# Designing an antibody Fv against PqqD

The target was bacterial coenzyme PQQ synthesis protein D (PqqD).

Target sequence: MSKLNSLAISENGFIFKPSTGESFTTNEIGLLIISFLKQGKTADEIINEITKEFDVDAISAGRDLYEYLDFLKREKMLD

Starting Fv: VH: QITLKESGPTLVKPTQTLTLTCTFSGFSPSSTYRADSWIRQPPGKALEWLALIAASIFTANNPSLKSRLTVTKDTSKNQVVLTMTNMDPVDTATYYCAREDDSASFAYWGQGTLVTVSS VL: DIQMTQSPSSLSTSVGDRVTITCRASQGIDDELAWYQQKPGKAPKLLIYEASSLQSGVASRFSGSGSGTDFTFTISSLQPEDVATYFCQQYYLVSSTFGQGTKLEIK

Predicted structure:
Amino acid sequence: MSKLNSLAISENGFIFKPSTGESFTTNEIGLLIISFLKQGKTADEIINEITKEFDVDAISAGRDLYEYLDFLKREKMLD
Amino acid sequence: QITLKESGPTLVKPTQTLTLTCTFSGFSPSSTYRADSWIRQPPGKALEWLALIAASIFTANNPSLKSRLTVTKDTSKNQVVLTMTNMDPVDTATYYCAREDDSASFAYWGQGTLVTVSS
Amino acid sequence: DIQMTQSPSSLSTSVGDRVTITCRASQGIDDELAWYQQKPGKAPKLLIYEASSLQSGVASRFSGSGSGTDFTFTISSLQPEDVATYFCQQYYLVSSTFGQGTKLEIK
């Protein structure tokens, strides 16, 4: 939660990680996931929102969400 | 066992755009996954990391090449695609795809494909 | 970015000998260092991760140590099948970098 708030994130999907000076790119779905995490939504809530907004099934969205969360944790961008 | 295989052209001309596809096969329920990367090795030289993609939507590119590189992932086809613009003879190398496990080390590699850039 | 300086660039020794290869990082990388083996015409094979953790299925004669900037890779007793080039890799940054390699040969 607090680690998410320290990231510099643009509307175009640019993410700057101050702790390492590295930058990353994500897309509209990735930005939406970060927004929902900042709102305190659960994984099930986020999966449901993704399937409403995009042409993806819940199984695929769930798999992608958990991979994204794991990557954020590894990179110390998520608590 | 997860198997990776690179495919695409083996000869390109200077200024052309290279497109390489990495196809994944096999599954391991216990294996961890973090990201997929492209790595190249010029003949007789060190490995150079190019770019990664995680969760189909998170990417990072080698800063020295980032404007030339695009990585996308199609999970329905189990494919990761590298696009590299404005190829030059210095880009001649063996190109590998590799998958990181939870240790962030490249535990799984494709066999590699040699791409030669010449007139 | 983080430069990895590997030493020696080549090494020729005898079966049964102890082999030592070193890597130095241009800045601290904690223990986020891996060692790979690459045989001619083949992809690299991961041997060691987290500086000292042995990858599953890798022979116990391979080991690694170190933290921070100075790292060591050891083959306790060289075998004929260990003829290869060995690389270190830092993955402290996402933009990871590799050592130039150590070519290992048998006399």
């Amino acid at each position: 939660m607090s680690k998410l708030n320290s990231l510099a994130i643009s509307e175009n999907g640019f993410i700057f990680k101050p702790s390492t000076g590295e930058s990353f790119t994500t897309n509209e779905i990735g930005l939406l996931i970060i927004s929902f995490l900042k709102q305190g939504k659960t994984a099930d809530e986020i999966i449901n929102e993704i399937t409403k907004e995009f042409d993806v099934d819940a199984i695929s969205a769930g798999r992608d969400l958990y991979e994204y969360l794991d990557f954020l944790k590894r990179e110390k961008m998520l608590d | 066992q997860i198997t990776l295989k690179e495919s695409g052209p083996t000869l390109v001309k200077p200024t052309q755009t290279l497109t390489l596809t990495c196809t994944f096969s096999g599954f391991s329920p216990s294996s961890t996954y973090r990201a997929d990367s492209w790595i190249r090795q010029p003949p007789g030289k060190a490995l150079e990391w190019l770019a990664l993609i995680a969760a189909s939507i998170f990417t990072a590119n080698n800063p020295s090449l980032k404007s030339r590189l695009t990585v996308t992932k199609d999970t329905s086809k189990n494919q990761v695609v590298l696009t590299m613009t404005n190829m030059d003879p210095v880009d001649t190398a063996t190109y590998y795809c590799a998958r990181e496990d939870d240790s962030a080390s490249f535990a799984y590699w494709g066999q590699g494909t040699l791409v030669t850039v010449s007139s | 970015d983080i430069q990895m300086t590997q030493s020696p660039s080549s090494l020729s020794t005898s079966v049964g000998d102890r082999v030592t290869i070193t890597c130095r990082a241009s800045q601290g990388i904690d223990d986020e260092l891996a060692w790979y083996q690459q045989k001619p015409g083949k992809a690299p094979k991961l041997l060691i991760y987290e500086a000292s953790s042995l990858q599953s299925g890798v022979a116990s004669r391979f080991s690694g140590s170190g933290s921070g900037t100075d790292f060591t890779f050891t083959i306790s007793s060289l075998q004929p099948e260990d003829v290869a080039t060995y690389f270190c890799q830092q993955y402290y940054l996402v933009s990871s970098t590799f050592g130039q390699g150590t070519k290992l040969e048998i006399k």

The structures, and whether each mutation strengthened, weakened or preserved binding, were computed rather than measured.

## CDR-L3 and the target's Glu75

The first candidate carried L:Leu93His and L:Ser96Arg (H: and L: mark the heavy and light chains, each numbered sequentially; target residues have no prefix). The leucine lay against Thr20 and Glu22, while the serine had no lasting contact.

Predicted binding rose sharply, and this became the working design. The histidine kept the leucine's neighbors, and the arginine formed a salt bridge with Glu75. That charge pair plausibly helped, though the candidate did not separate the two mutations.

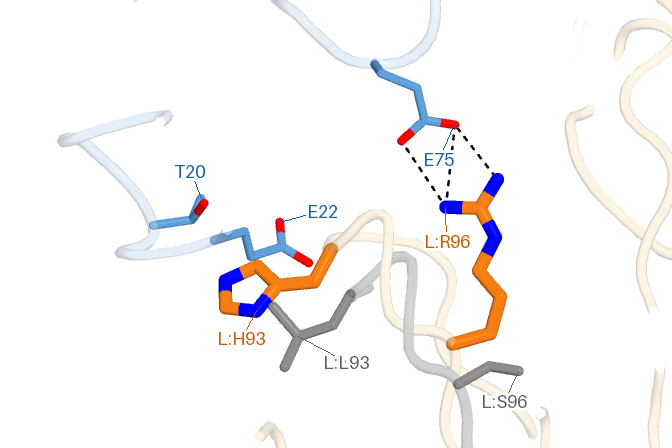
L:Leu93His and L:Ser96Arg with Thr20, Glu22 and Glu75; old side chains are gray, new ones orange and target residues blue. Each close-up shows one of several predicted models, with close polar atoms joined by dashes; the text follows the consensus of the predictions, so the two can differ.

## The heavy chain around Tyr68 and Phe71

Next came H:Ile57Thr and H:Asp102Trp. The isoleucine touched Ile29, Asp64 and Tyr68, and the aspartate's backbone hydrogen-bonded to Arg74. The pair was predicted to reduce affinity greatly. The tryptophan reached Glu67 and Asp70, but the threonine lost Asp64 and Tyr68. Either mutation could have been responsible.

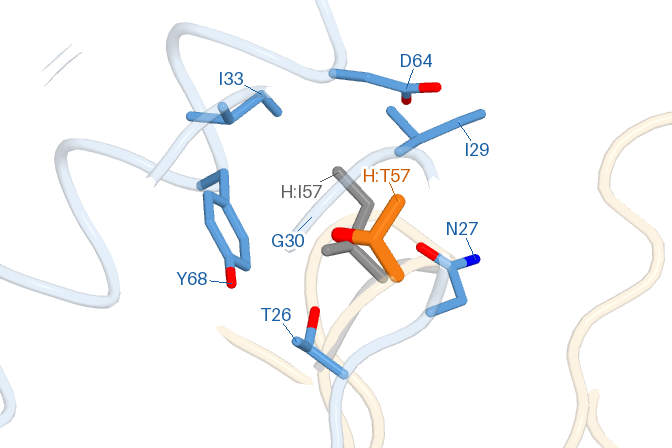
H:Ile57Thr with Asn27, Ile29, Asp64 and Tyr68.

H:Ile57Thr was then paired with L:Tyr92Leu, replacing a ring that rested on Lys76. In the model, this candidate fell far short of the working design. The threonine touched only Asn27 and the leucine made no stable contact, so losses on both chains may have added up.

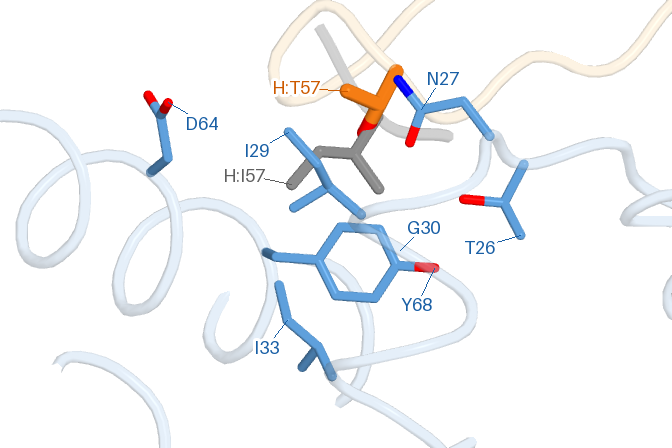
H:Ile57Thr beside Thr26, Asn27, Ile29 and Tyr68.

H:Ile57Asp and H:Phe58Met changed the same isoleucine and a phenylalanine nestled among Ile15, Phe24, Tyr68, Phe71 and Met77. Computed binding stayed level, and the pair was not kept. The methionine retained most of that hydrophobic cluster, while the aspartate only grazed Thr25 and Asn27. The binder also shifted and gained a salt bridge from H:Arg34 to Asp70, perhaps offsetting the lost isoleucine.

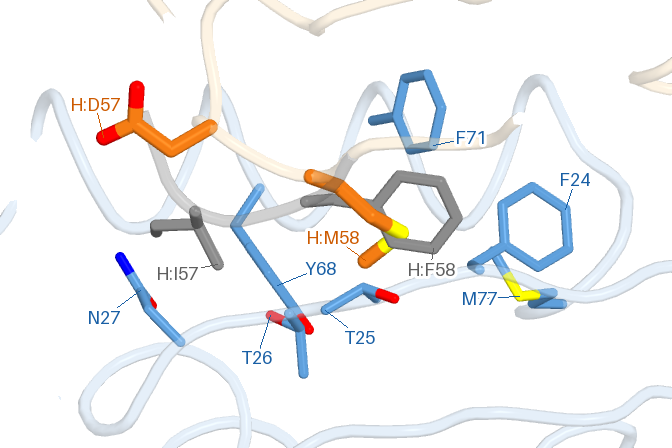
H:Phe58Met and H:Ile57Asp with Phe24, Asn27, Tyr68 and Phe71.

H:Tyr33Phe and H:Ala60Gly altered a tyrosine against Phe71 and Arg74 and an alanine against Phe24. They were predicted to reduce affinity. The ring now met Glu67 instead, and the glycine hardly reached Phe24, suggesting that a hydroxyl or a methyl can matter here.

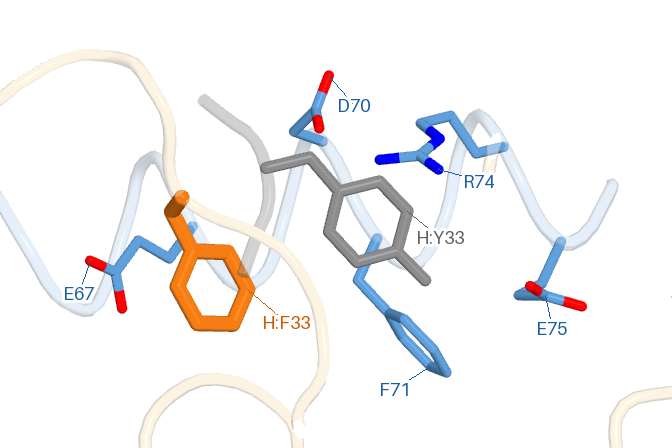
H:Tyr33Phe with Glu67, Phe71 and Arg74.

H:Tyr33Ile with H:Phe58Met replaced two rings that both touched Phe71. The modelled binder performed like the working design, which stayed in place. The isoleucine only brushed Glu67, while the methionine sat in the hydrophobic cluster and added Leu72. Neither ring seemed indispensable in this combination.

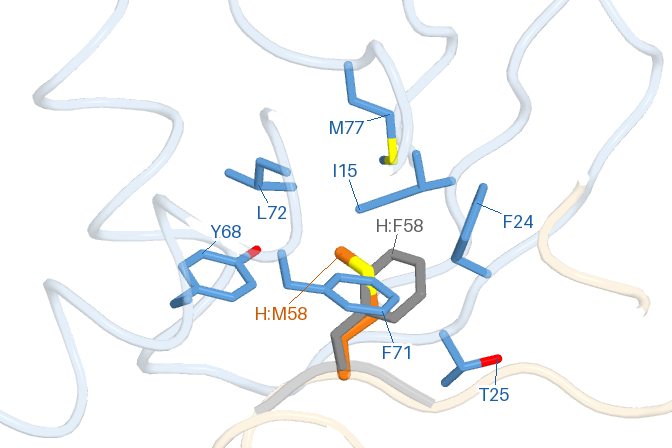
H:Phe58Met among Phe24, Tyr68, Phe71, Leu72 and Met77.

H:Ile57Phe enlarged the side chain beside Ile29, Asp64 and Tyr68, while L:His93Leu restored the original residue beside Thr20 and Glu22. Predicted binding went down. The phenylalanine reached Gly30 and Ile33, but H:Ser56 lost its backbone hydrogen bond to Asn27. The ring may have disturbed the loop, or the histidine may have been missed.

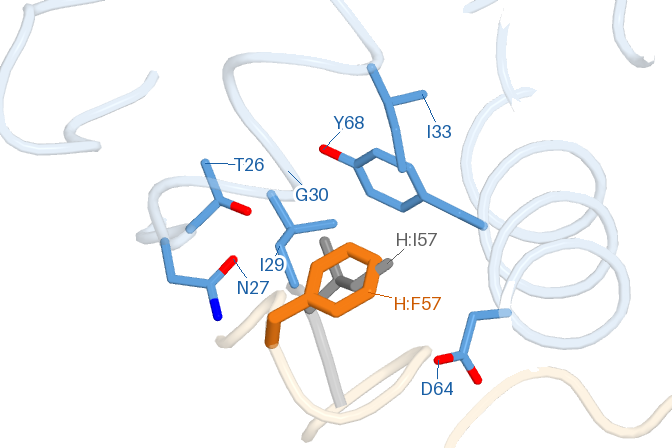
H:Ile57Phe with Asn27, Ile29, Gly30 and Ile33.

## Both chains around Glu22, Phe24 and Phe71

L:His93Leu, at the Thr20 and Glu22 contact, was also tried with H:Ala35Gly, which removed a methyl from against Phe71. Affinity was predicted to drop steeply. The leucine kept the histidine's partners, but the glycine lost Phe71, and CDR-H2 lost backbone hydrogen bonds to Asn27. The alanine may help seat the heavy chain.

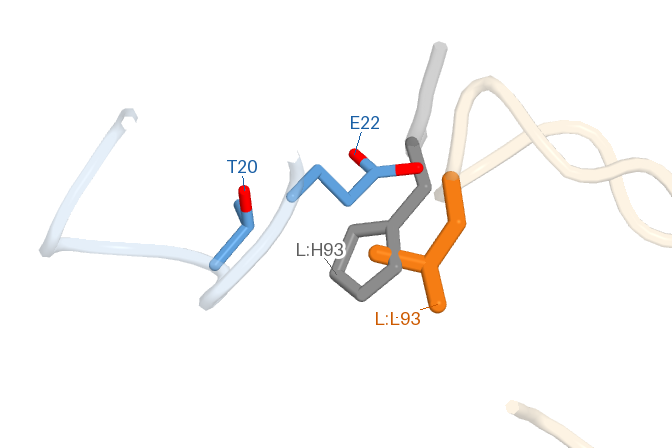
L:His93Leu with Thr20 and Glu22.

Another candidate combined H:Ala55Glu and L:Val94Leu. The alanine sat against Asp64, Glu67 and Tyr68; the valine touched Phe24 and Glu75 and bonded to Glu22 through its backbone. The model placed it far below the working design. The leucine preserved the valine's contacts, whereas the glutamate landed near acidic Asp64 and Glu67, making repulsion the likelier cause.

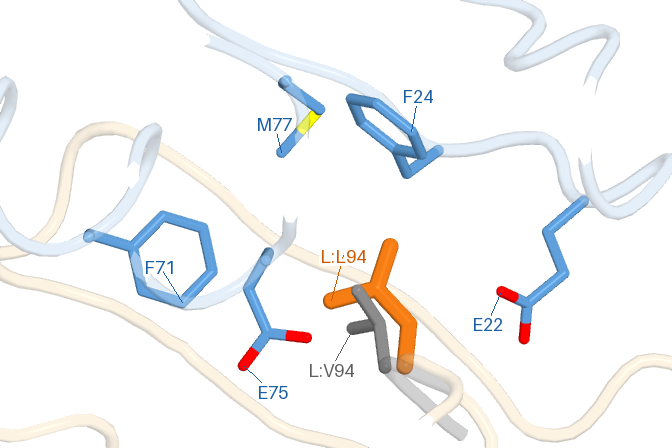
L:Val94Leu with Glu22, Phe24 and Glu75.

H:Phe58Met, in the hydrophobic cluster, returned alongside L:Ser95Asp, where the serine's backbone bonded to Glu22. Computed binding went up, and both mutations joined the working design. The methionine held Phe24, Tyr68, Phe71 and Met77, the aspartate had no lasting contact, and L:Val94 settled against Glu22. These contacts did not clearly explain the gain.

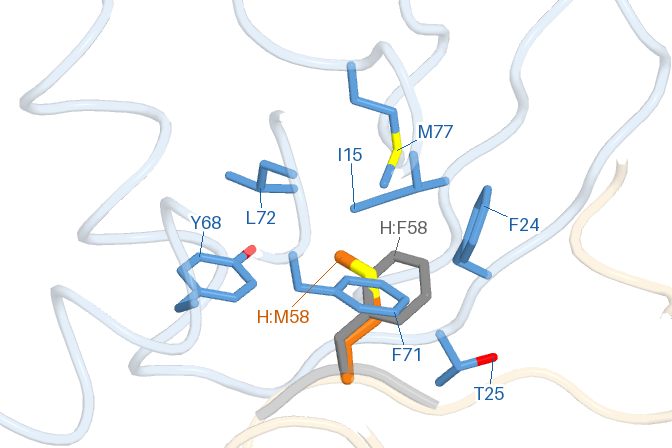
H:Phe58Met with Phe24, Tyr68, Phe71 and Met77.

L:His93Leu and L:Val94Ser changed neighbors that both touched Glu22, the valine also meeting Phe24. They were predicted to weaken binding. The serine added a hydrogen bond to Glu22 and the leucine reached Thr20. A small polar side chain may cover Phe24 less well, although every candidate that gave up this histidine had also ranked lower.

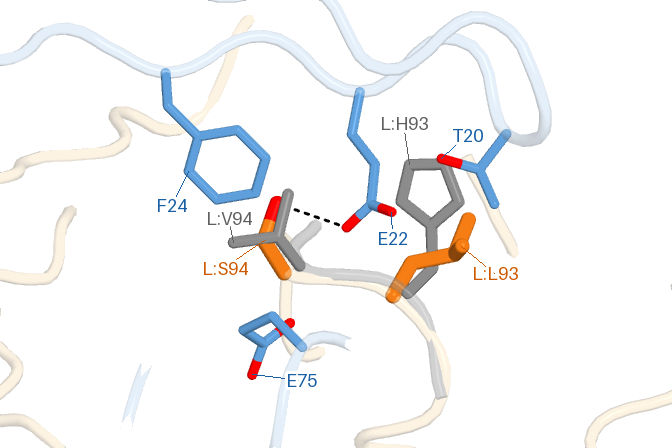
L:Val94Ser and L:His93Leu with Thr20, Glu22 and Phe24.

H:Arg34Phe and L:Val94Pro replaced an arginine that skimmed Arg74 and the same valine on Glu22 and Phe24. The candidate badly underperformed the working design in the prediction. The phenylalanine lay against Asp70 and Arg74. Proline, which has no amide hydrogen, lost the backbone bond to Glu22, a likely part of the cost.

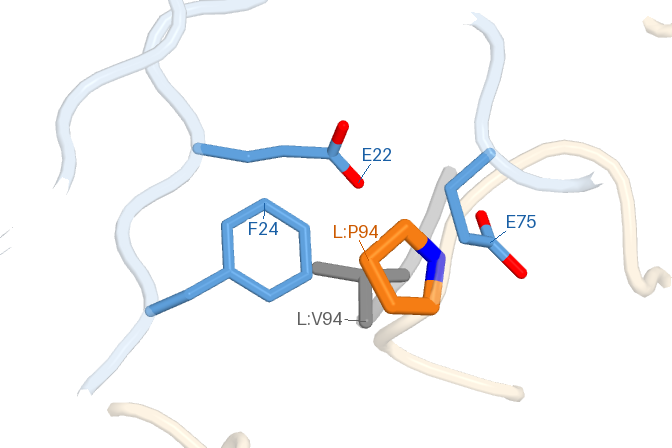
L:Val94Pro with Glu22, Phe24 and Glu75.

H:Ala54Pro and H:Met58Phe changed an alanine on Phe71 and the methionine in the hydrophobic cluster. Predicted binding fell sharply. The binder could not be placed reliably, leaving no contacts to interpret. Since phenylalanine had fitted here earlier, distortion of the loop by proline seemed the more probable cause.

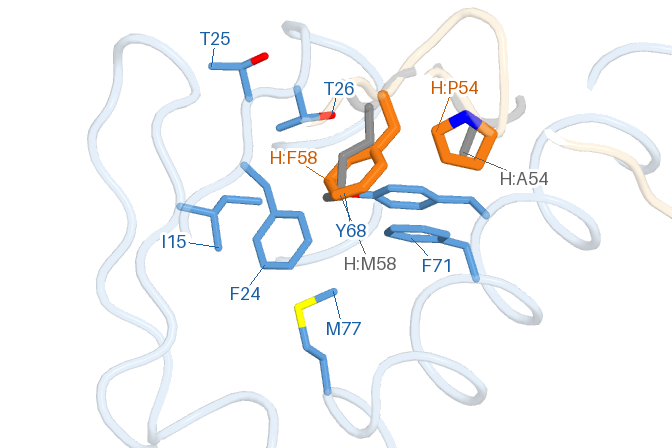
H:Met58Phe and H:Ala54Pro with Phe24, Tyr68 and Phe71.

H:Ala60Thr and L:His93Thr replaced an alanine now just within reach of Ser23 and Phe24 and the histidine on Glu22. A large loss of affinity was predicted. H:Thr60 bonded to the Ser23 backbone and touched Phe24, while L:Thr93 stayed on Glu22. L:Asp95 came near Glu22, a possible repulsion, but the contacts otherwise explained little.

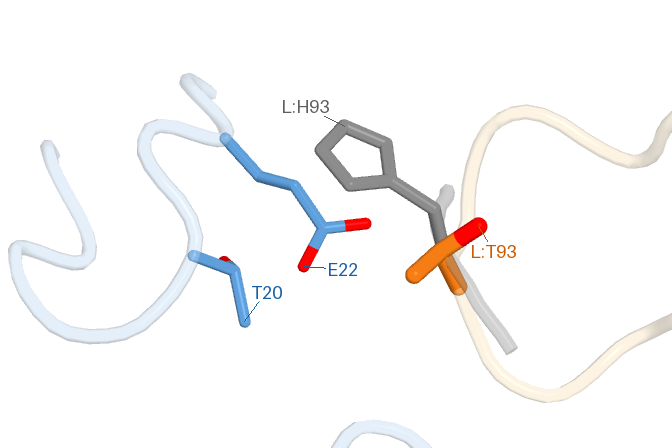
L:His93Thr with Thr20 and Glu22.

## The Ile29 helix, Glu67 and Glu75

H:Ser56Met came with H:Ile57Asp. The serine offered only a backbone bond to Asn27; the isoleucine touched Asp64 and Tyr68, and its backbone bonded to Thr26 and Asn27. The modelled binder outperformed the working design and replaced it.

The methionine took over those backbone bonds and spread across Ile29, Gly30, Ile33, Asp64 and Tyr68, leaving the aspartate against Asn27. The hydrophobic anchor had apparently moved one position along the loop, where a long, flexible side chain could cover more of this largely nonpolar patch.

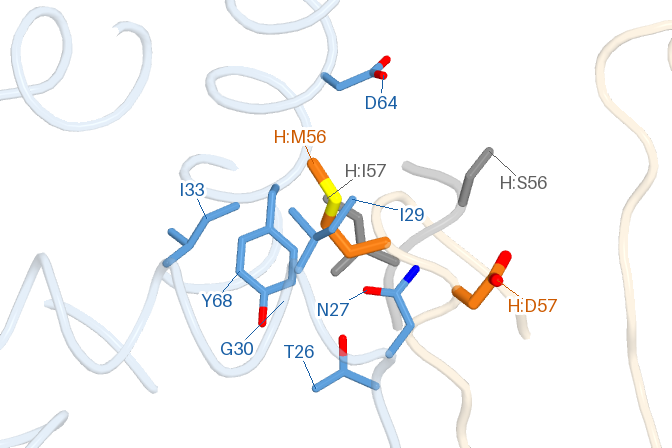
H:Ser56Met and H:Ile57Asp with Asn27, Ile29, Ile33 and Tyr68.

H:Ala55Tyr and H:Met56Gln changed the alanine against Glu67 and Tyr68 and the methionine on that patch. Computed binding went down. The tyrosine kept the alanine's partners, the glutamine lost Ile33 and Asp64, and a salt bridge from H:Arg34 to Glu67 disappeared. A polar amide probably suited the patch less, though the tyrosine's bulk may also have contributed.

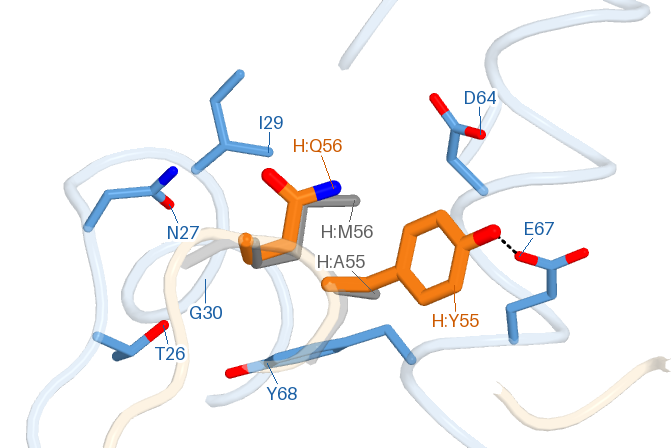
H:Met56Gln and H:Ala55Tyr with Ile29, Asp64, Glu67 and Tyr68.

H:Ser31Thr and L:Arg96Lys replaced a serine with no regular contact and the arginine paired with Glu75, close to Arg74. They were predicted to preserve affinity and were not kept. The threonine likewise found no partner, while the lysine maintained the salt bridge, suggesting that either positive side chain could serve.

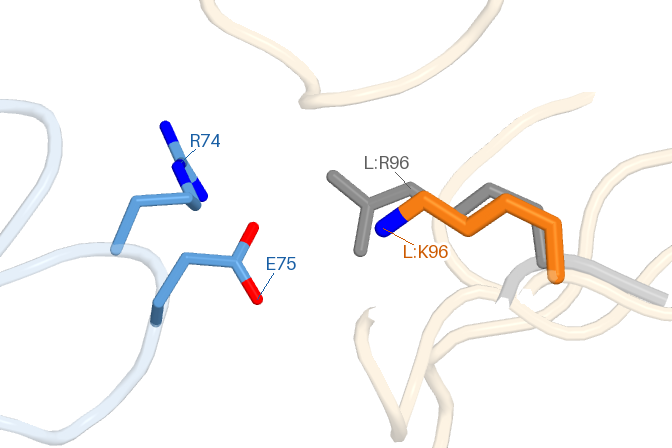
L:Arg96Lys with Arg74 and Glu75.

H:Met56Gly and H:Asp57Gly removed the side chains lying on the Ile29 patch and on Asn27. In the model, the binder underperformed the working design. H:Gly56 still made backbone bonds to Thr26 and Asn27, but the methionine's packing was gone and H:Gly57 made only glancing contact. Lost burial and a floppier loop were both plausible costs.

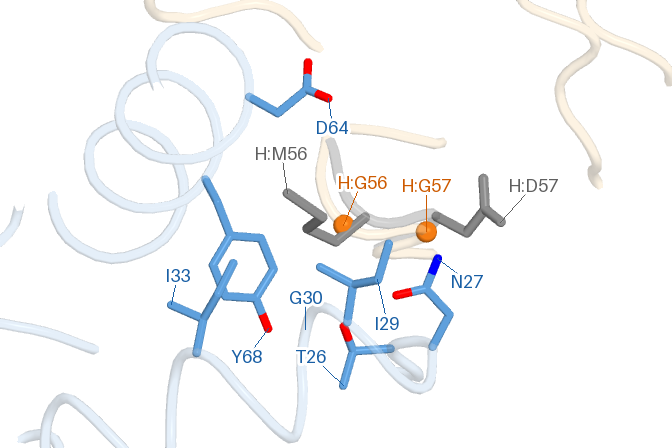
H:Met56Gly and H:Asp57Gly with Thr26, Asn27, Ile29 and Tyr68.

## What PqqD wants from a binder

The best design carried H:Ser56Met, H:Ile57Asp, H:Phe58Met, L:Leu93His, L:Ser95Asp and L:Ser96Arg. It was predicted to bind far better than the start, with a confidently modelled interface.

Final Fv: VH: QITLKESGPTLVKPTQTLTLTCTFSGFSPSSTYRADSWIRQPPGKALEWLALIAAMDMTANNPSLKSRLTVTKDTSKNQVVLTMTNMDPVDTATYYCAREDDSASFAYWGQGTLVTVSS VL: DIQMTQSPSSLSTSVGDRVTITCRASQGIDDELAWYQQKPGKAPKLLIYEASSLQSGVASRFSGSGSGTDFTFTISSLQPEDVATYFCQQYYHVDRTFGQGTKLEIK

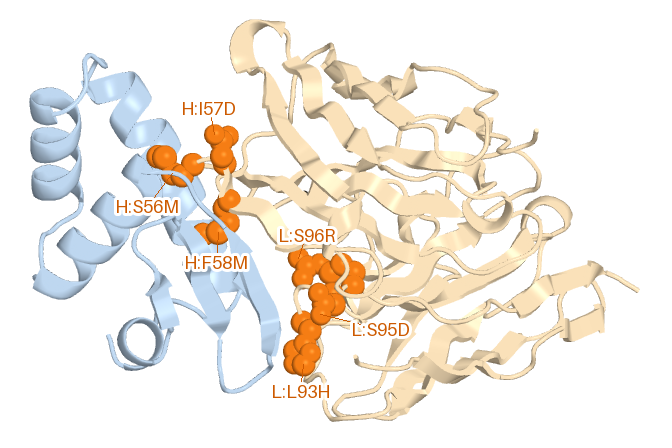
The final complex, with PqqD pale blue, the binder pale orange and mutated side chains as orange spheres.

The predictions favored a CDR-H2 that bonded through its backbone to Thr25, Thr26 and Asn27 and supplied two hydrophobic anchors: methionine at H:56 on the Ile29 patch, and methionine or phenylalanine at H:58 among Phe24, Tyr68 and Phe71. Aspartate was accommodated between them at H:57. Around these anchors, the favored designs kept alanine at H:35, H:54, H:55 and H:60.

On the light chain, the predictions favored a positive charge at L:96 facing Glu75, histidine at L:93, and valine at L:94, covering Phe24 with its backbone free to bond to Glu22.

They disfavored candidates with an acid at H:55 near Asp64 and Glu67, proline at H:54 or L:94, threonine at H:57, or glycine in place of a packing side chain. Because the mutations came in pairs, each of these single-position preferences remains an inference.